Q: What is the target, and where does the binder sit?

A: It is a subtilisin inhibitor domain-containing protein from Pseudonocardiaceae. The binder, a nanobody, sits against a set of strands and their adjoining loops. Every structure and change in binding here is a prediction, not a measurement.

Q: The target sequence is: MAFFEPIGACVLALACMAPAQPAESTFQLTSHDTRGRVGTVSLTCEPTGGSHPRRGNACDKLSEVDGKFDRLRAEPRACTLEYNPVDVSAVGKWRGEPVTFRTSYANPCVADNESAGVFTF

The starting nanobody is: QVQLQESGGGLVQAGGSLRLSCTTSGFTSSIALVSWFRQAPGEEREFVGRIFTIDDNTRYADSVKGRFTISRDNAKNTFYLQMNSLKTEDTAVYYCAALLFGENSLYWGQGTQVTVSS

Modelled complex:
């Protein structure tokens, strides 16, 4: 039975409450470079959450590409030619559909730029 | 918390082979990846290779590519570094290191010495 919402329906806090909804999208993200710099974060989207320090940006960028990590792009910027491959992975679901993504970037600057910050944490 | 112990190091002639083991204990189902590093005396620690646990995908440093192989045996909670066609410049202390999900730093083993004689 749906809760009734007349003009005063939200006056009673209990009548306006909905159950918490699980996030539509969930990921574990991992980053590893050849100098031993590493990290893992959780990321949820719709609603935004998890431990990713830029989770709002990450969810926005993923929404722009419908969860297709290989289509992430940011405006080009100059990066050094440093050889320090950054290996990344994402495992989870985008709007209920399983996603497994793994790639490498030439260095941390390229990783930040080409992932639109999704793998910067 | 996870603990790592390397074994299998020793003395080997150039051209020979060794297999190093990295036995893990603790929250081993939380391991996202394992990396191997090495350090020769007076040198900075050098990346050797790594394996992701989600699909066993591997990457190797150019200096060892084609000669070294990383694998694992989940039943034994052990990661391996198979080293073939060893050269004197492979002489170093070899370390395994693990990244756990939710962590931002590696857990390191104590290291095992590999010495390649000419």
């Amino acid at each position: 039975m749906a809760f009734f919402e007349p003009i005063g329906a939200c006056v009673l806090a209990l009548a306006c409450m909905a159950p918490a909804q699980p996030a539509e999208s969930t990921f574990q993200l991992t980053s590893h470079d050849t100098r031993g710099r590493v990290g893992t974060v959780s990321l949820t989207c719709e609603p935004t959450g998890g431990s990713h320090p830029r989770r709002g940006n990450a969810c926005d960028k993923l929404s722009e590409v419908d969860g297709k990590f290989d289509r992430l792009r940011a405006e080009p910027r100059a990066c050094t030619l440093e050889y320090n491959p950054v290996d990344v992975s994402a495992v989870g679901k985008w709007r209920g559909e399983p996603v497994t993504f793994r790639t490498s970037y030439a260095n941390p600057c390229v990783a930040d730029n080409e992932s639109a910050g999704v793998f910067t944490f | 918390q996870v603990q790592l112990q390397e074994s299998g190091g020793g003395l080997v002639q150039a051209g020979g082979s060794l297999r190093l083991s990295c036995t893990t204990s603790g929250f081993t189902s939380s391991i996202a990846l394992v990396s191997w590093f090495r350090q020769a005396p007076g040198e900075e620690r050098e990346f050797v290779g790594r394996i992701f646990t989600i699909d066993d995908n591997t990457r190797y440093a150019d200096s060892v590519k084609g000669r070294f192989t990383i694998s694992r045996d989940n039943a034994k909670n052990t990661f391996y570094l198979q080293m073939n066609s060893l050269k004197t410049e492979d002489t170093a202390v070899y370390y395994c290191a693990a990244l756990l999900f939710g962590e931002n730093s590696l857990y390191w083993g104590q290291g095992t010495q590999v010495t390649v004689s000419s």

Numbering runs sequentially along each chain, with no antibody scheme. Each round is compared with the parent sequence, the best design so far. Does the nanobody edit R50N weaken or strengthen binding?

A: It weakens predicted binding. R50, in CDR2, lies against target H32 and forms a salt bridge with target D87. Asparagine offers only a hydrogen bond to D87, probably a poor substitute for arginine's charge and reach.

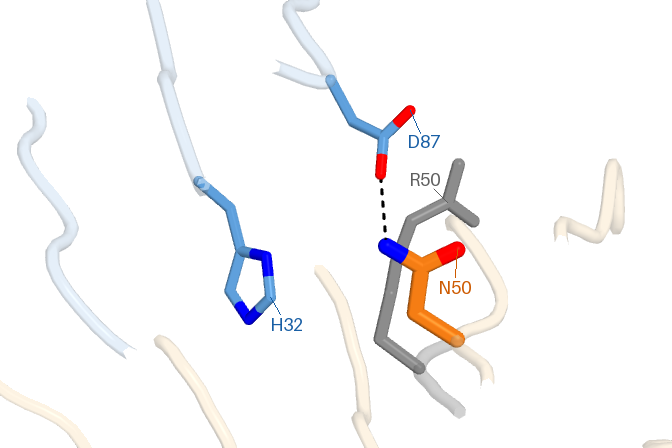
R50N beside target H32 and D87, with the old side chain gray, the new one orange and target residues blue. In every panel, a dashed line is a polar contact in that particular model; the text follows the consensus of the predictions, so the two can differ.

Q: Is the L99Y version a better binder than the parent sequence?

A: No, it is predicted to be far poorer. L99, in CDR3, rests on target V38 and T40. With tyrosine, no reliable binding arrangement emerges, perhaps because the ring is too bulky.

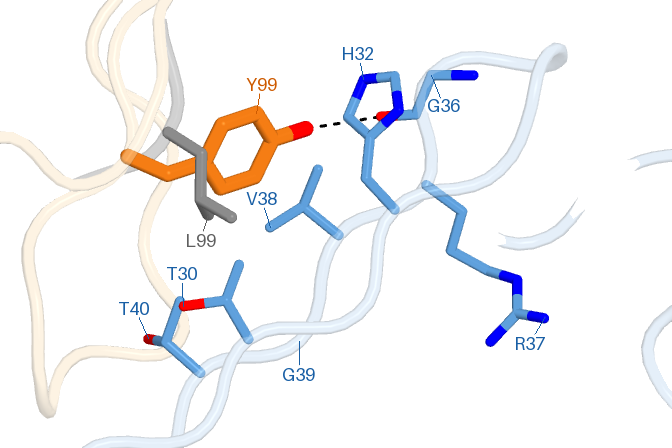
L99Y near target V38, G39 and T40.

Q: Claim: L33I with R59P binds better. Agree or disagree?

A: Disagree; modelled binding is much worse. In CDR1, L33 contacts target H32, while R59 in CDR2 touches target P85, pairs with D87 and hydrogen-bonds to S104. The variant cannot be placed confidently. Proline removes a charge and constrains the backbone, but either edit could be responsible.

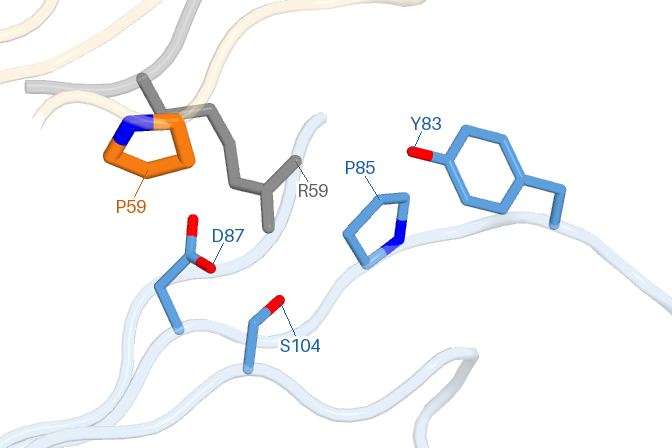
R59P near target Y83, P85, D87 and S104.

Q: Would S105Y count as affinity maturation?

A: No, predicted affinity stays about flat, so the parent sequence stands. Serine and tyrosine at this CDR3 position both merely graze target V38, so the ring apparently adds little.

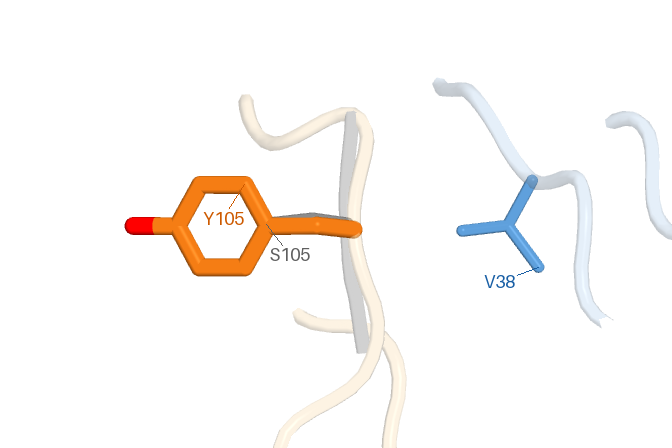
S105Y beside target V38.

Q: Does D55Y with G102L improve affinity?

A: No, computed affinity drops sharply. D55, in CDR2, forms a salt bridge with target R102, and the backbone of G102, in CDR3, hydrogen-bonds to target T40. The variant yields no dependable complex. Leucine may strain a loop suited to glycine, though the edits are not separated.

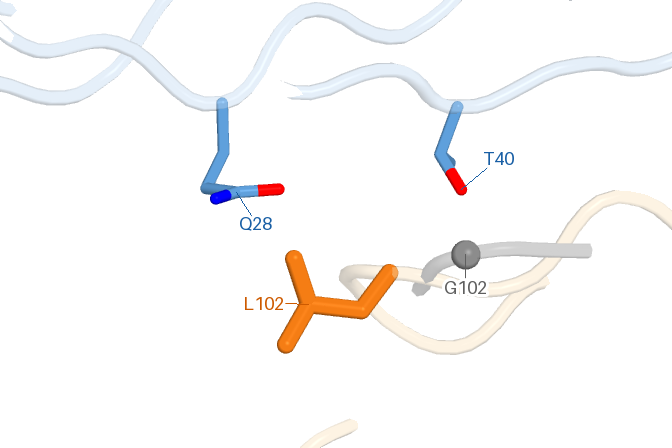
G102L near target Q28 and T40.

Q: Does N57W with F101I weaken or strengthen binding?

A: It strengthens predicted binding, and both edits enter the parent sequence. In CDR2, N57 touches target R102, whereas tryptophan spreads across D87, R102 and T103. In CDR3, isoleucine keeps phenylalanine's contact with target Q28. Binder F52 also trades target R102 for H32, and binder L99 gains target G39. The broad indole ring plausibly helps, but the credit belongs to the pair.

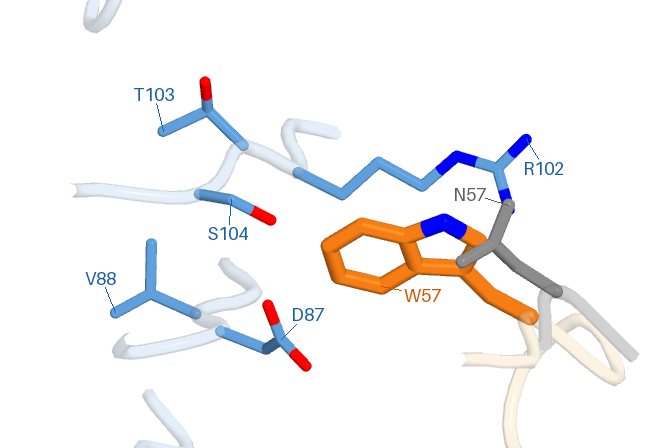
N57W near target D87, R102 and T103.

Q: Is the L106T version a better binder?

A: No, it is expected to be much poorer. L106, in CDR3, sits against target G36 and V38. Smaller, more polar threonine probably cannot cover this nonpolar patch, and the nanobody's placement becomes uncertain.

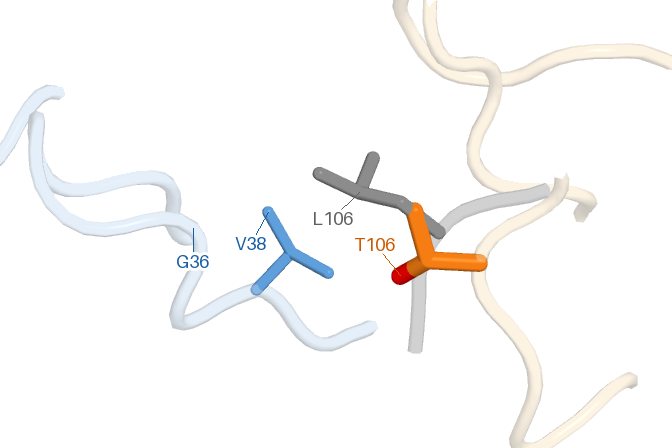
L106T, overlaid on the earlier design's pose, near target G36 and V38.

Q: Claim: L100V with G102N binds better. Agree or disagree?

A: Disagree; it is predicted to bind worse. Leucine and valine both just brush target T40. Asparagine exchanges glycine's backbone hydrogen bond to T40 for one to the backbone of target S42, while binder F52 loses target H32 and V88. The new bond apparently does not compensate, though neither edit can be blamed alone.

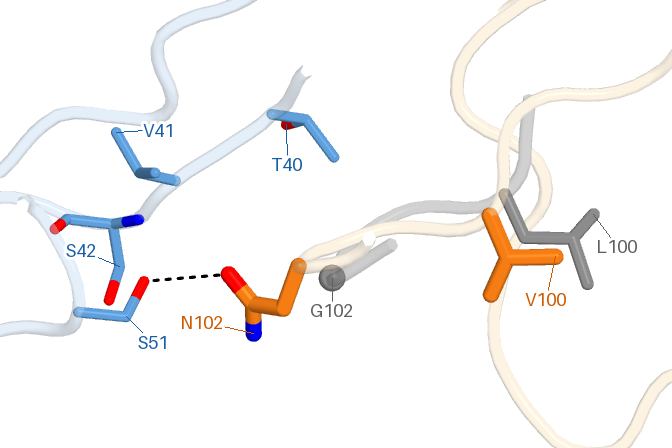
G102N and L100V near target T40, V41 and S42.

Q: Would L100P count as affinity maturation?

A: Yes, it matures predicted affinity and is carried forward. Proline, like leucine, hardly reaches target T40, so contacts do not explain the gain. Its ring may hold CDR3 in a shape suited to binding.

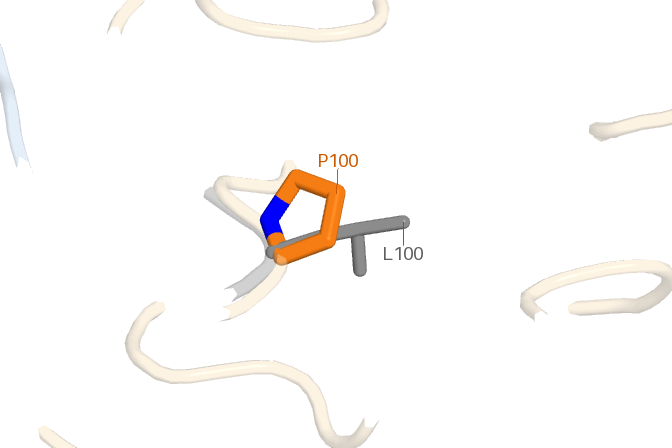
L100P, with no target residue close enough to draw.

Q: Does D55W improve affinity?

A: Yes, computed affinity improves, and the edit joins the parent sequence. Aspartate's salt bridge with target R102 goes, but tryptophan still touches R102 and adds S89, V91 and T100. Covering this much strand surface seems to be worth more than the charge pair.

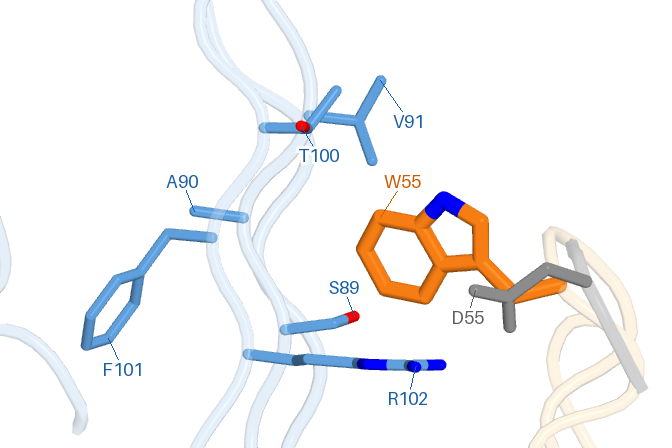
D55W near target S89, V91, T100 and R102.

Q: Does F52Y weaken or strengthen binding?

A: It greatly weakens modelled binding. F52, in CDR2, nestles among target T30, H32, D87, V88 and S89. Tyrosine gains a hydrogen bond to the D87 backbone but loses H32 and V88, suggesting that accommodating the hydroxyl displaces a closely fitted ring.

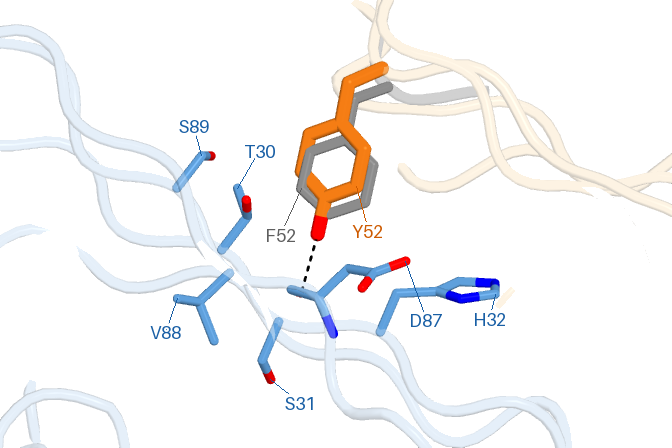
F52Y among target T30, H32, D87, V88 and S89.

Q: Is the L99D version a better binder?

A: No, it is predicted to be far poorer. Leucine covers target V38, G39 and T40; aspartate leaves no trustworthy complex. Burying a charge there is probably costly. Given tyrosine's result, both size and nonpolar character seem to matter.

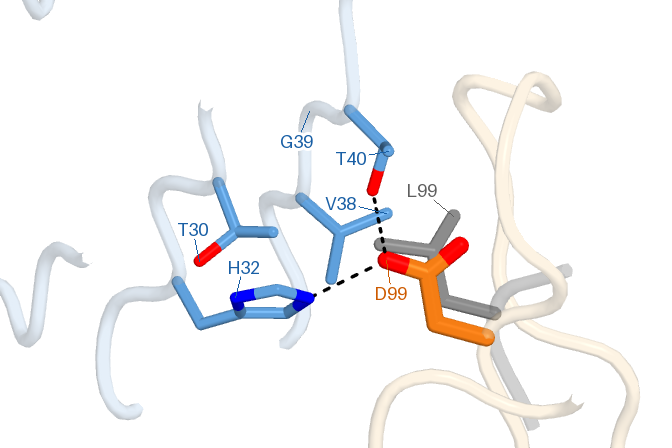
L99D near target V38, G39 and T40.

Q: Claim: R59Y binds better. Agree or disagree?

A: Disagree; expected binding is much worse. Arginine engages target P85, D87 and S104, while the tyrosine variant has no convincing placement. A neutral ring cannot replace the salt bridge to D87, which may explain the loss.

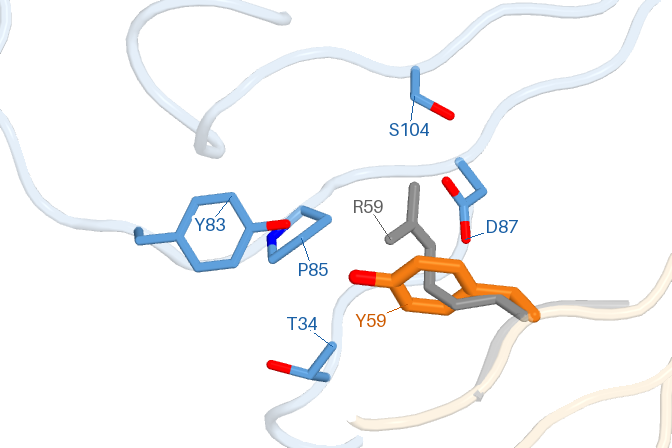
R59Y, overlaid on the earlier design's pose, near target P85, D87 and S104.

Q: Would W55D with N104V count as affinity maturation?

A: No, it severely erodes predicted affinity. Aspartate restores the salt bridge with target R102 but gives up tryptophan's wider coverage. In CDR3, N104 touches target G39 and hydrogen-bonds to the T40 backbone, whereas valine only skims V38 and T40. Binder G102 and E103 each lose a hydrogen bond to target T40, and binder L106 loses target G36. Both edits probably contribute.

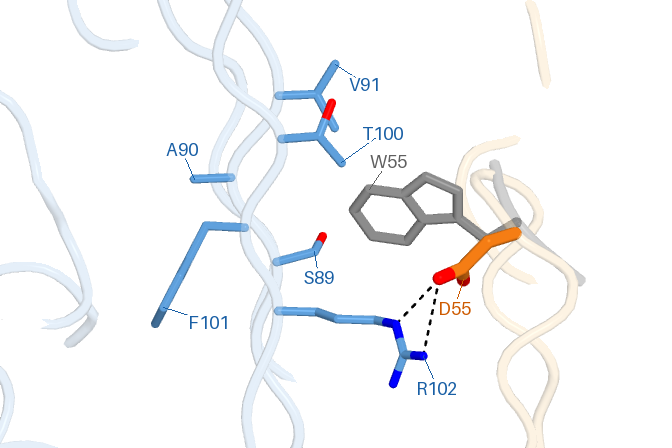
W55D near target S89, V91, T100 and R102.

Q: Does P100V with G102N improve affinity?

A: No, computed affinity drops steeply. Valine, like proline, scarcely meets target T40. Asparagine keeps the backbone bond to T40 and adds one to target S42, so contacts do not account for the drop. Losing proline and glycine together may disfavor the loop's bound shape.

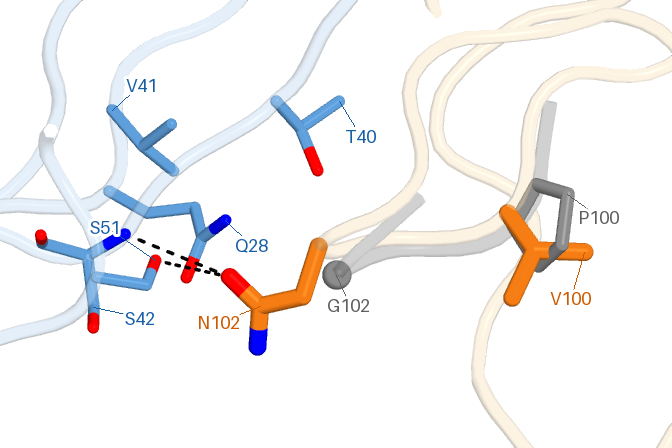
G102N and P100V near target Q28, T40 and S42.

Q: Does R59T weaken or strengthen binding?

A: It weakens predicted binding. Threonine touches and hydrogen-bonds to target D87, but lacks arginine's salt bridge and its reach to P85 and S104. Binder S35 and R50 gain contacts with target H32, while binder F52 loses it and binder I101 loses target Q28. Again, length and charge appear to matter.

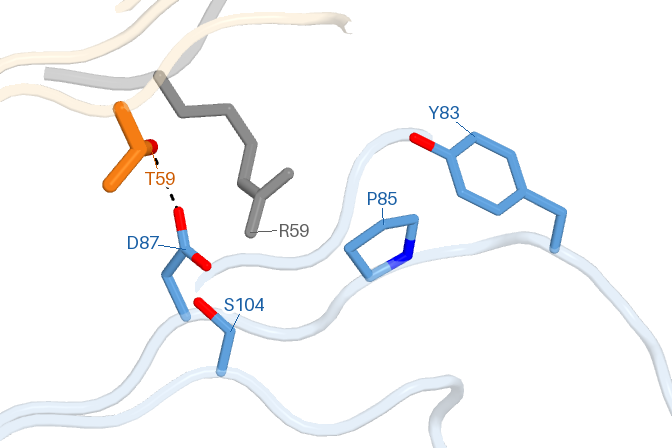
R59T near target P85, D87 and S104.

Q: On the present parent sequence, does R50N make a better binder?

A: No, a far poorer one in the prediction. Asparagine hydrogen-bonds to target H32 and D87, but arginine's salt bridge is gone. H32 also gains packing from binder S35 and loses it from F52. As before, neutral hydrogen bonds seem insufficient.

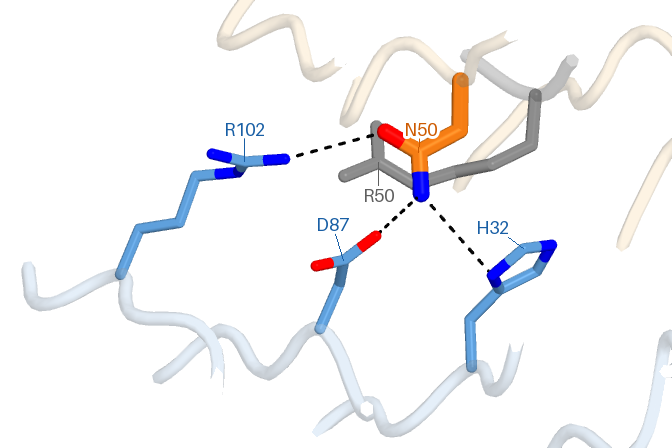
R50N near target H32, D87 and R102.

Q: Claim: R50K binds better. Agree or disagree?

A: Disagree; modelled binding is far worse. Lysine keeps the salt bridge to target D87 and adds hydrogen bonds to H32. Binder S35 gains packing on H32, but binder F52 loses it, and binder R59 loses target P85. Charge alone appears inadequate; arginine's flat guanidinium group may help arrange its neighbors.

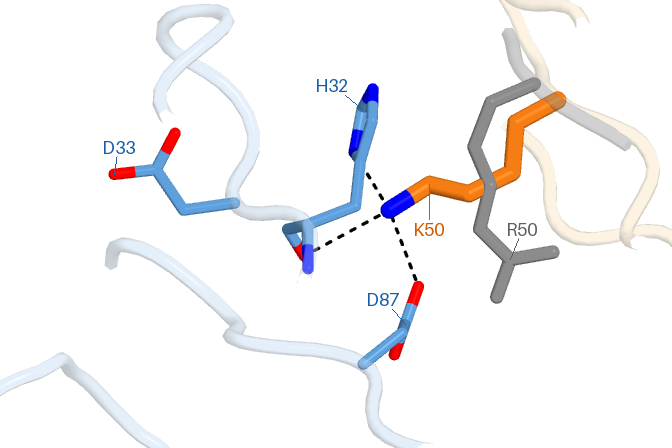
R50K near target H32, D33 and D87.

Q: Would F52D count as affinity maturation?

A: No, it heavily erodes predicted affinity. Phenylalanine's broad contact shrinks to a faint touch on target S89. Binder R50 gains a hydrogen bond to target H32, but binder F47 and I54 lose target H32 and V91, respectively. Aspartate probably leaves a gap and brings a like charge near target D87.

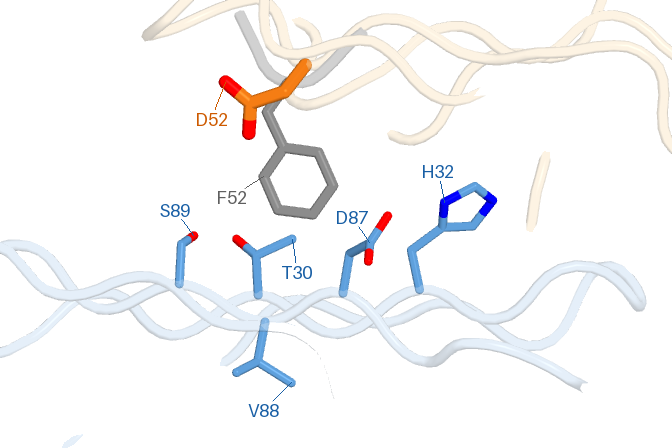
F52D among target T30, H32, D87, V88 and S89.

Q: Which design is best overall?

A: The one carrying D55W, N57W, L100P and F101I. It is predicted to bind far better than the start, with a confidently modelled interface.

Its sequence is: QVQLQESGGGLVQAGGSLRLSCTTSGFTSSIALVSWFRQAPGEEREFVGRIFTIWDWTRYADSVKGRFTISRDNAKNTFYLQMNSLKTEDTAVYYCAALPIGENSLYWGQGTQVTVSS

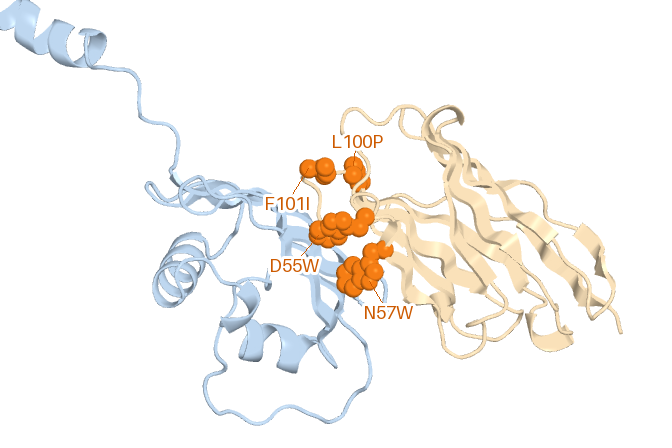
The final complex, with the target pale blue, the binder pale orange and side chains that differ from the start as orange spheres.

Q: What does this target want from a binder?

A: In CDR2, the predictions favor arginines at 50 and 59 around target D87, and phenylalanine at 52 between target H32 and S89. They favor tryptophan at 55 across target V91 and R102, and support tryptophan at 57, though only as tested alongside F101I.

In CDR3, they favor leucines at 99 and 106 beside target V38, proline at 100, and keeping binder G102, E103 and N104 hydrogen-bonded to target T40, although none of those three is edited alone.

They disfavor replacing either arginine, even with lysine at 50, and putting polar groups at binder positions 52, 99 or 106. An added hydrogen bond is no assurance of better predicted binding when close packing or loop shape may be the price.